Mutating a minibinder against arsenate reductase

The target was arsenate reductase from Alphaproteobacteria, possibly a single domain of it.

Target sequence: MTIYGIKNCDTVRKALKWAEEQGIAHEFHDFRKKPVSENRVKRWDEAVGRNKLVNKRGTTYRKLDEDSRAALEAGEPYTMLRDEPTLMKRPIFELSDTIIVGFTASEQCEILGKLK

Starting binder sequence: SLESMSIAGLKRLLRMVRRMKRALKEKAQRVLKRLGDSPEAQRRAEKILKPYSVLSKIERAIERQIRALQ

Backbone model:
Amino acid sequence: MTIYGIKNCDTVRKALKWAEEQGIAHEFHDFRKKPVSENRVKRWDEAVGRNKLVNKRGTTYRKLDEDSRAALEAGEPYTMLRDEPTLMKRPIFELSDTIIVGFTASEQCEILGKLK
Amino acid sequence: SLESMSIAGLKRLLRMVRRMKRALKEKAQRVLKRLGDSPEAQRRAEKILKPYSVLSKIERAIERQIRALQ
């Protein structure tokens, strides 16, 4: 399992601690330090949908001009999300054929169910 | 205390811990299914999953002790 996010994010730190407590084999990818490919962002968008993937409540999103926001909503925004990864929700969990975004009890149950 | 247990006793305890973990996960899943994505459903399921994490640590400790004795 690969966990994507930003190491200094509280929710990402909680997810990493949780995965360790469960004994889940995992790797962490800080996508602010090492950008993800456009193809990986596209895979995530296709798997979970733009509403789940884009962090509309974040400062980065609110600072976008109207043309950039419209591009995120209407286009294929994969270069934009790659180059400004704080536009994405985190953590993102990548299991075999499954993408899970966020870290609530719902995501915990989903992850635990997939790792059997 | 784990260090004083037999391998057979450790394996029995391990089965019990795994059963308890399964029951907690199923309980959390039922709460989320019944109450949906509400903040209350998430809070209740989180409370159920706290003991699950504790049991996961205990499970790993039992597994380590079994390996040490084999």

All structures and outcomes described here were predicted by a model, and none was measured in an experiment.

Trial 1 made Q29D+Y52Q+S56Y in the starting binder, the first baseline. Q29 had rested against target C109, Y52 against target Q22 and L112, and S56 had hydrogen-bonded to that same Q22. Predicted binding was greatly reduced. The model could not place the variant reliably, perhaps because an aromatic contact and a small hydrogen-bonding residue were replaced together.

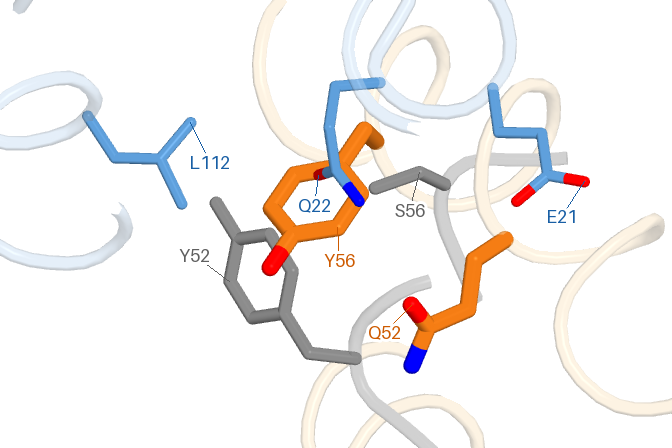
S56Y and Y52Q beside target E21, Q22 and L112, with old side chains gray, new ones orange and target residues blue. Each close-up shows one of several predicted models, with close polar atoms joined by dashes; the description keeps to bonds found in a majority of the models.

Trial 2 was Q42H+L49M+S53V. Q42 had hydrogen-bonded to target T104 and S106 and to the backbone of A105 and S106. L49 had covered target A105, Q108 and C109, and S53 had hydrogen-bonded to target Q22. The variant came out far behind in the prediction, with no dependable binding geometry. Valine cannot supply serine's hydrogen bond, but any of the mutations could have been responsible.

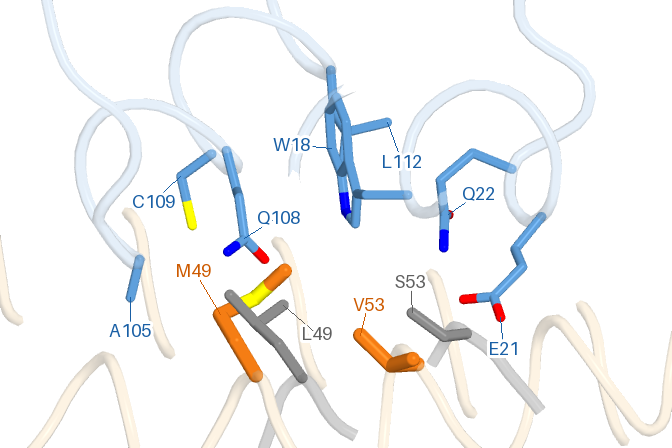
L49M and S53V with target E21, Q22, A105, Q108 and C109.

Trial 3 tried K57R+R60A on the binder's second helix, where K57 formed a salt bridge with target E21 and R60 lay against target G23. The calculation strongly disfavored it. R57 only grazed E21, and A60 made no lasting contact. Binder L49 also lost target Q108 and C109, and S53 lost its hydrogen bond, suggesting that the disturbance spread along the helix.

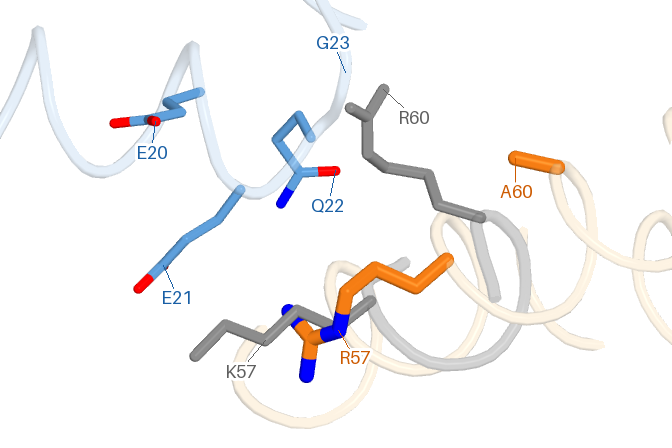
K57R and R60A near target E20, E21, Q22 and G23.

Trial 4 combined S4G+Q42E+Y52I. S4 had no regular partner, Q42 held the hydrogen bonds to target T104, A105 and S106, and Y52 touched target Q22 and L112. This variant was predicted to bind much more weakly, and its placement was uncertain. Glutamate lacks glutamine's hydrogen-bond donor and isoleucine lacks tyrosine's reach, so either may have hurt.

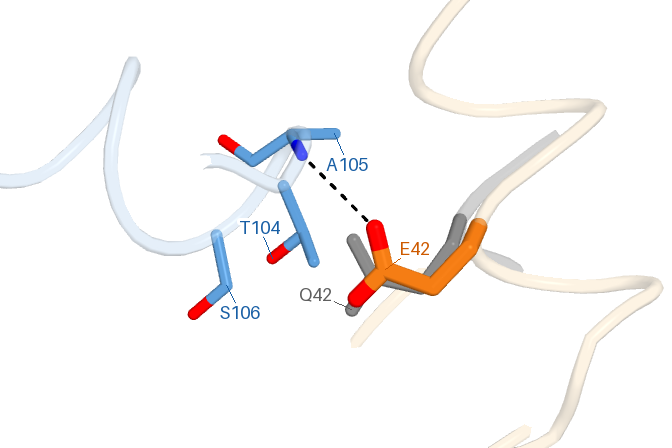
Q42E beside target T104, A105 and S106.

Trial 5 made R60M alone, replacing the arginine that lay against target G23. Predicted binding was improved, and this became the baseline. M60 spread over target E21, Q22 and G23, where a helix runs into a loop. A flexible, uncharged side chain probably settled against this surface more easily than arginine did.

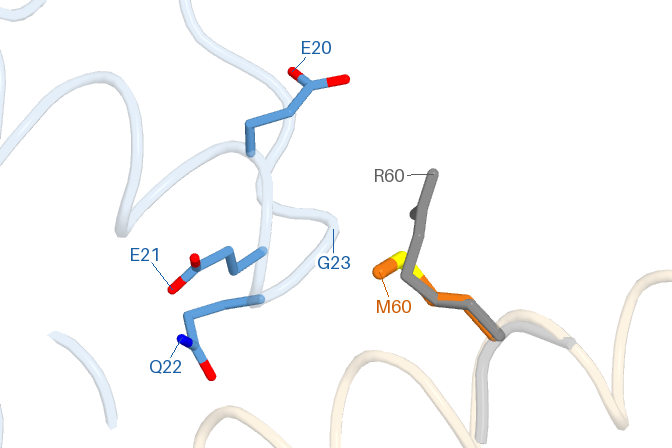
R60M with target E20, E21, Q22 and G23.

Trial 6 tested K11R, at a first-helix position with no stable target contact. Predicted binding was essentially unchanged, so the baseline stayed. R11 found no partner either, and although binder M60 lost touch with target E21, that seemed to matter little.

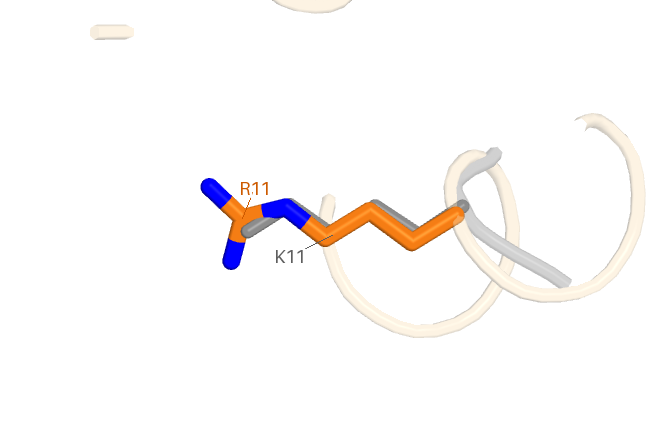
K11R, with no target residue near enough to draw.

Trial 7 was Q29S+S53T. Q29 had leaned on target C109, and S53 had hydrogen-bonded to target Q22. The pair came out ahead in the prediction and was carried forward. S29 hardly reached C109, while T53 kept the hydrogen bond and added packing against target E21 and Q22. Threonine's extra methyl group is a plausible cause, though neither mutation was tested alone.

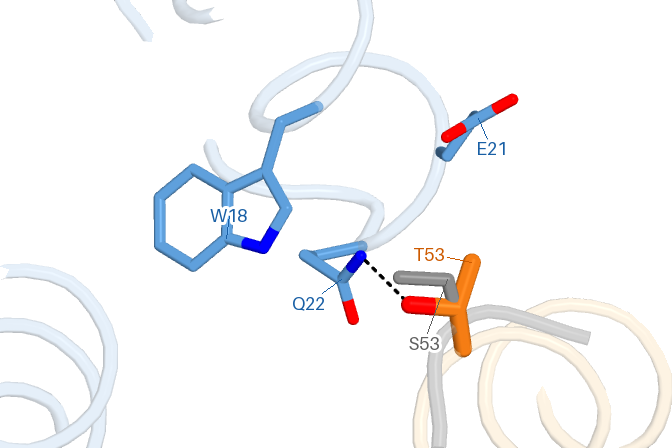
S53T with target W18, E21 and Q22.

Trial 8 introduced K25H+K27R+Q42N. K25 had touched target L112, K27 had no consistent contact, and Q42 had hydrogen-bonded to target T104, A105 and S106. The calculation favored the variant, making it the new baseline. H25 lay against target C109 and L112 and hydrogen-bonded to the C109 backbone, while R27 stayed unengaged. N42 kept the bonds to target T104 and the backbone, losing the one to the S106 side chain. The added contacts point to H25, but the gain can only be assigned to the whole set.

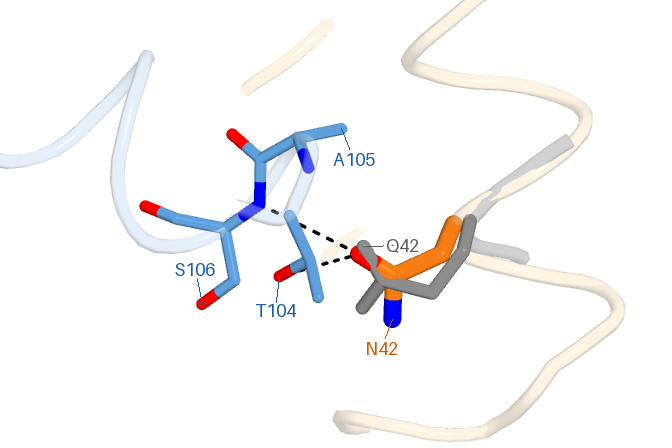
Q42N beside target T104, A105 and S106.

Trial 9 made A28G+L49A+Y52N. A28 had brushed target C109, L49 had covered target A105, Q108 and C109, and Y52 now rested only on target L112. Predicted binding fell sharply, and no convincing complex emerged. Shrinking these side chains probably removed much of the nonpolar surface facing that target helix.

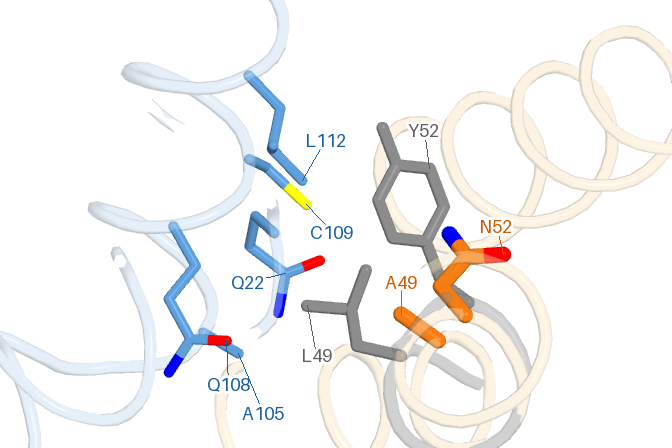
L49A and Y52N, laid onto the earlier design's pose, with target Q22, A105, Q108, C109 and L112.

Trial 10 tried D37E+K57V+M60L. Loop residue D37 had skimmed target T104 and S106, K57 had paired with target E21, and M60 had spanned target E21 to G23. The variant came out about level in the prediction and was not kept. E37 gained a hydrogen bond to S106, V57 touched E21 without a salt bridge, and L60 reached only G23. Gains and losses may have cancelled, or the salt bridge may have been worth little.

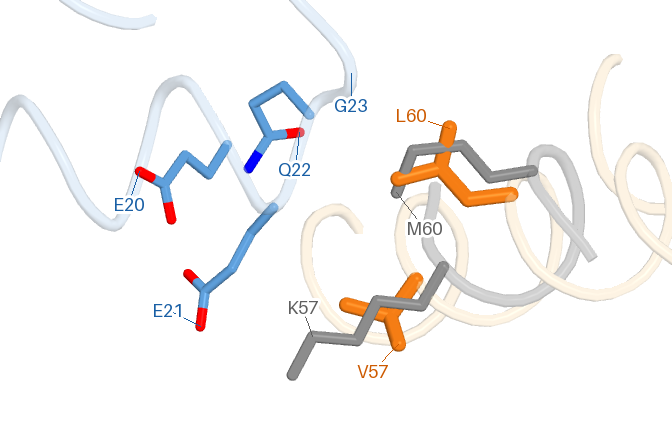
K57V and M60L near target E20, E21, Q22 and G23.

Trial 11 isolated Y52N, replacing the ring that sat on target L112. The binder was predicted to bind far more weakly and could not be positioned with confidence. This mutation alone was therefore enough for a loss like that in trial 9, probably because a short, polar amide cannot cover a leucine as an aromatic ring does.

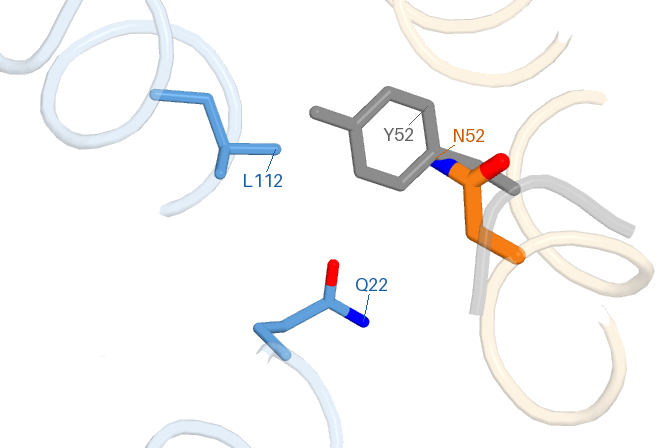
Y52N with target Q22 and L112.

Trial 12 was D37P+E46D+S56P. D37 had lightly touched target T104 and S106, E46 had grazed target A105, and S56 had hydrogen-bonded to target Q22. It was heavily disfavored by the calculation, leaving no trustworthy contacts to inspect. Proline at 56 removed the hydroxyl and likely distorted the second helix, although the other mutations may have contributed.

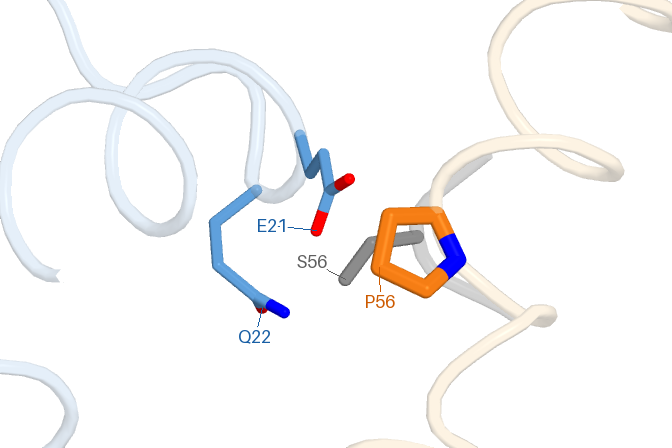
S56P beside target E21 and Q22.

Trial 13 combined K11R+E26D+A68K, all at helical positions without a persistent target contact. The prediction showed no real difference, and the baseline stood. The new residues also stayed out of the interface, which probably explains the tolerance.

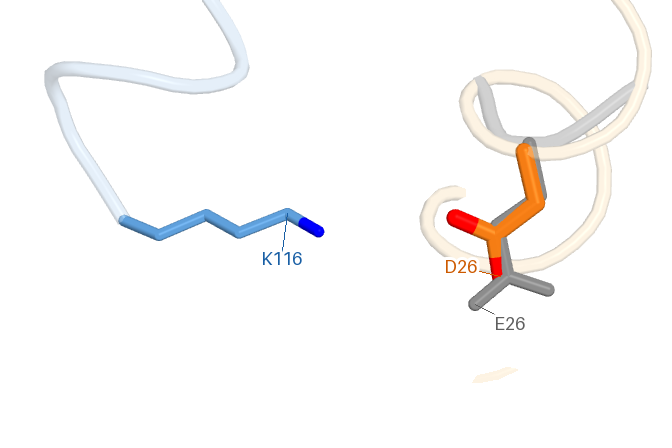
E26D with target K116.

Trial 14 made D37N+N42Q+T53A. D37 had skimmed target T104 and S106, N42 had hydrogen-bonded to that same stretch, and T53 had touched target E21 and hydrogen-bonded to Q22. Predicted binding was reduced. N37 and Q42 each gained a hydrogen bond to target S106, but A53 scarcely reached Q22. Losing the threonine's hydroxyl and methyl may have outweighed those additions.

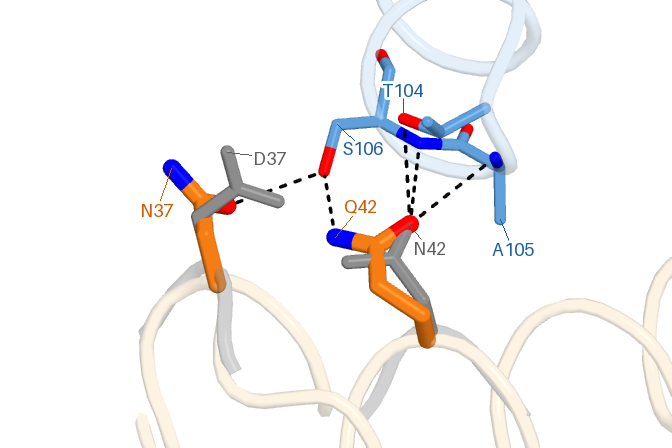
D37N and N42Q with target T104, A105 and S106.

Trial 15 tested M16R+S38T, in the first helix and the following loop, where neither residue had a regular target partner. Predicted binding stayed about the same, and the mutations were dropped. Neither replacement engaged the target, so there was presumably little to gain or lose.

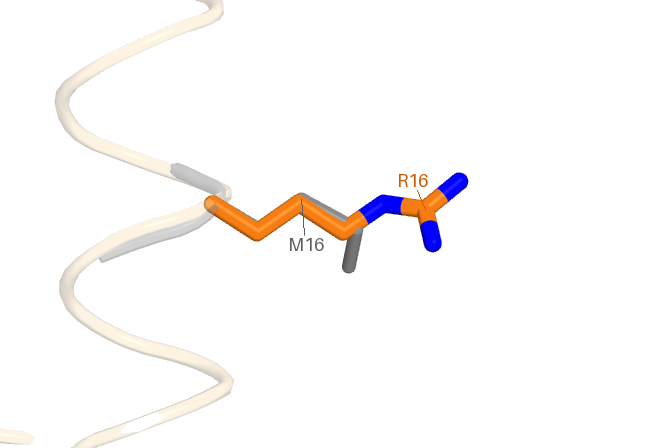
M16R, with no target residue close enough to show.

Trial 16 tried L49W, replacing the leucine on target A105, Q108 and C109. It came out behind in the prediction. Yet W49 kept those partners, reached target L112 and hydrogen-bonded to the A105 backbone, and binder H25 and N42 gained contacts too. Binder T53 lost its packing on target Q22, so the bulky ring may have shifted the helix, but the contacts do not clearly explain the result.

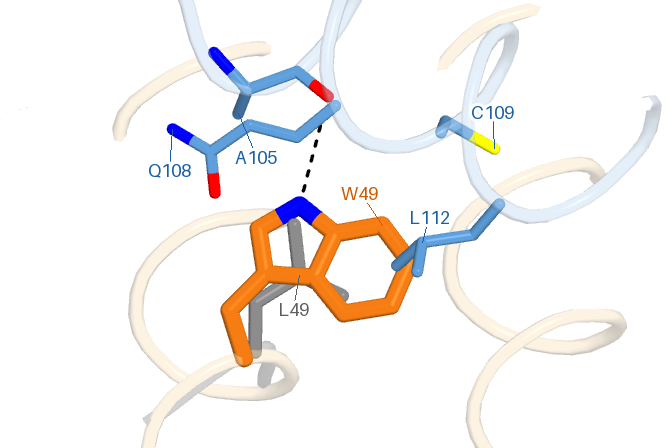
L49W with target A105, Q108, C109 and L112.

Trial 17 was A45F+E46I+K57I. A45 and E46 had only brushed target A105, while K57 held the salt bridge to target E21. The variant was predicted to bind more weakly. F45 covered target A105, Q108 and C109, but I46 had no stable contact and I57 hardly met E21. Binder N42 lost its hydrogen bonds to target T104 and the A105 backbone, so the new packing may have come at the expense of more useful polar contacts.

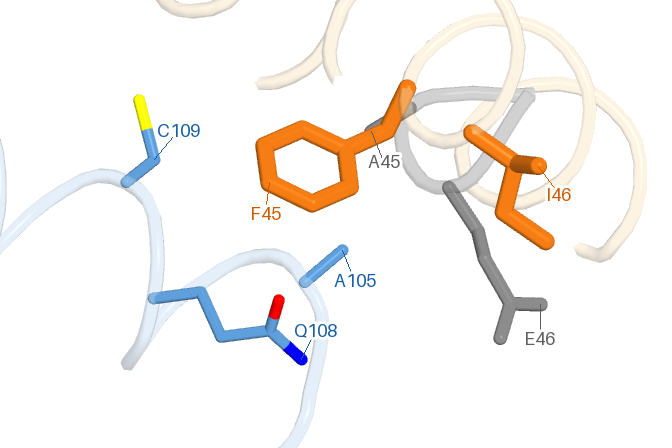
A45F and E46I with target A105, Q108 and C109.

The best design was the one from trial 8, carrying K25H+K27R+Q29S+Q42N+S53T+R60M. It came out far ahead of the starting binder in the prediction, with a confidently modelled interface.

Final binder sequence: SLESMSIAGLKRLLRMVRRMKRALHERASRVLKRLGDSPEANRRAEKILKPYTVLSKIEMAIERQIRALQ

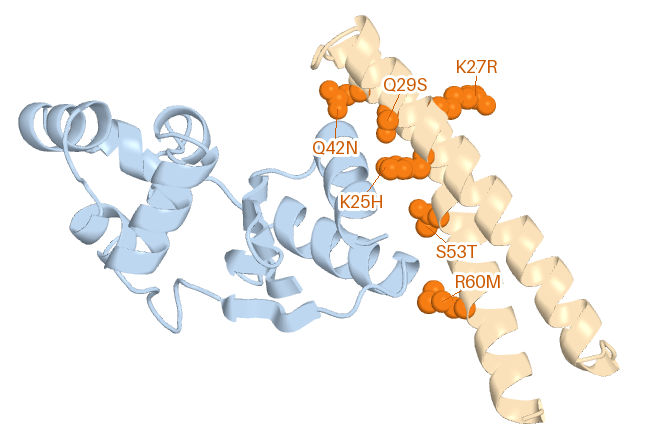
The whole final complex, with the target pale blue, the binder pale orange and side chains that differ from the start as orange spheres.

The predictions favored a binder that covered two patches of this target. Along the target helix from A105 to L112, binder H25, L32, L49 and Y52 supplied the packing, with H25 adding a backbone hydrogen bond. The clearest preferences were for tyrosine over asparagine at 52 and leucine over tryptophan at 49, suggesting a broad ring at the former and a medium-sized nonpolar side chain at the latter. A neutral amide at binder position 42 suited target T104 and the adjacent backbone.

At target E21 to G23, the favored design used small hydroxyl residues, T53 and S56, to hydrogen-bond to Q22, and a flexible, uncharged methionine at 60. Binder K57 added a salt bridge, although one combination lost it at no net predicted cost.

The calculations argued against small residues at 52 and extra bulk at 49, and, less directly, against removing the hydroxyls at 53 and 56 or putting proline in the contact helix. Mutations confined to positions outside the interface made little difference, and extra contacts did not improve predicted binding reliably when existing ones were disturbed.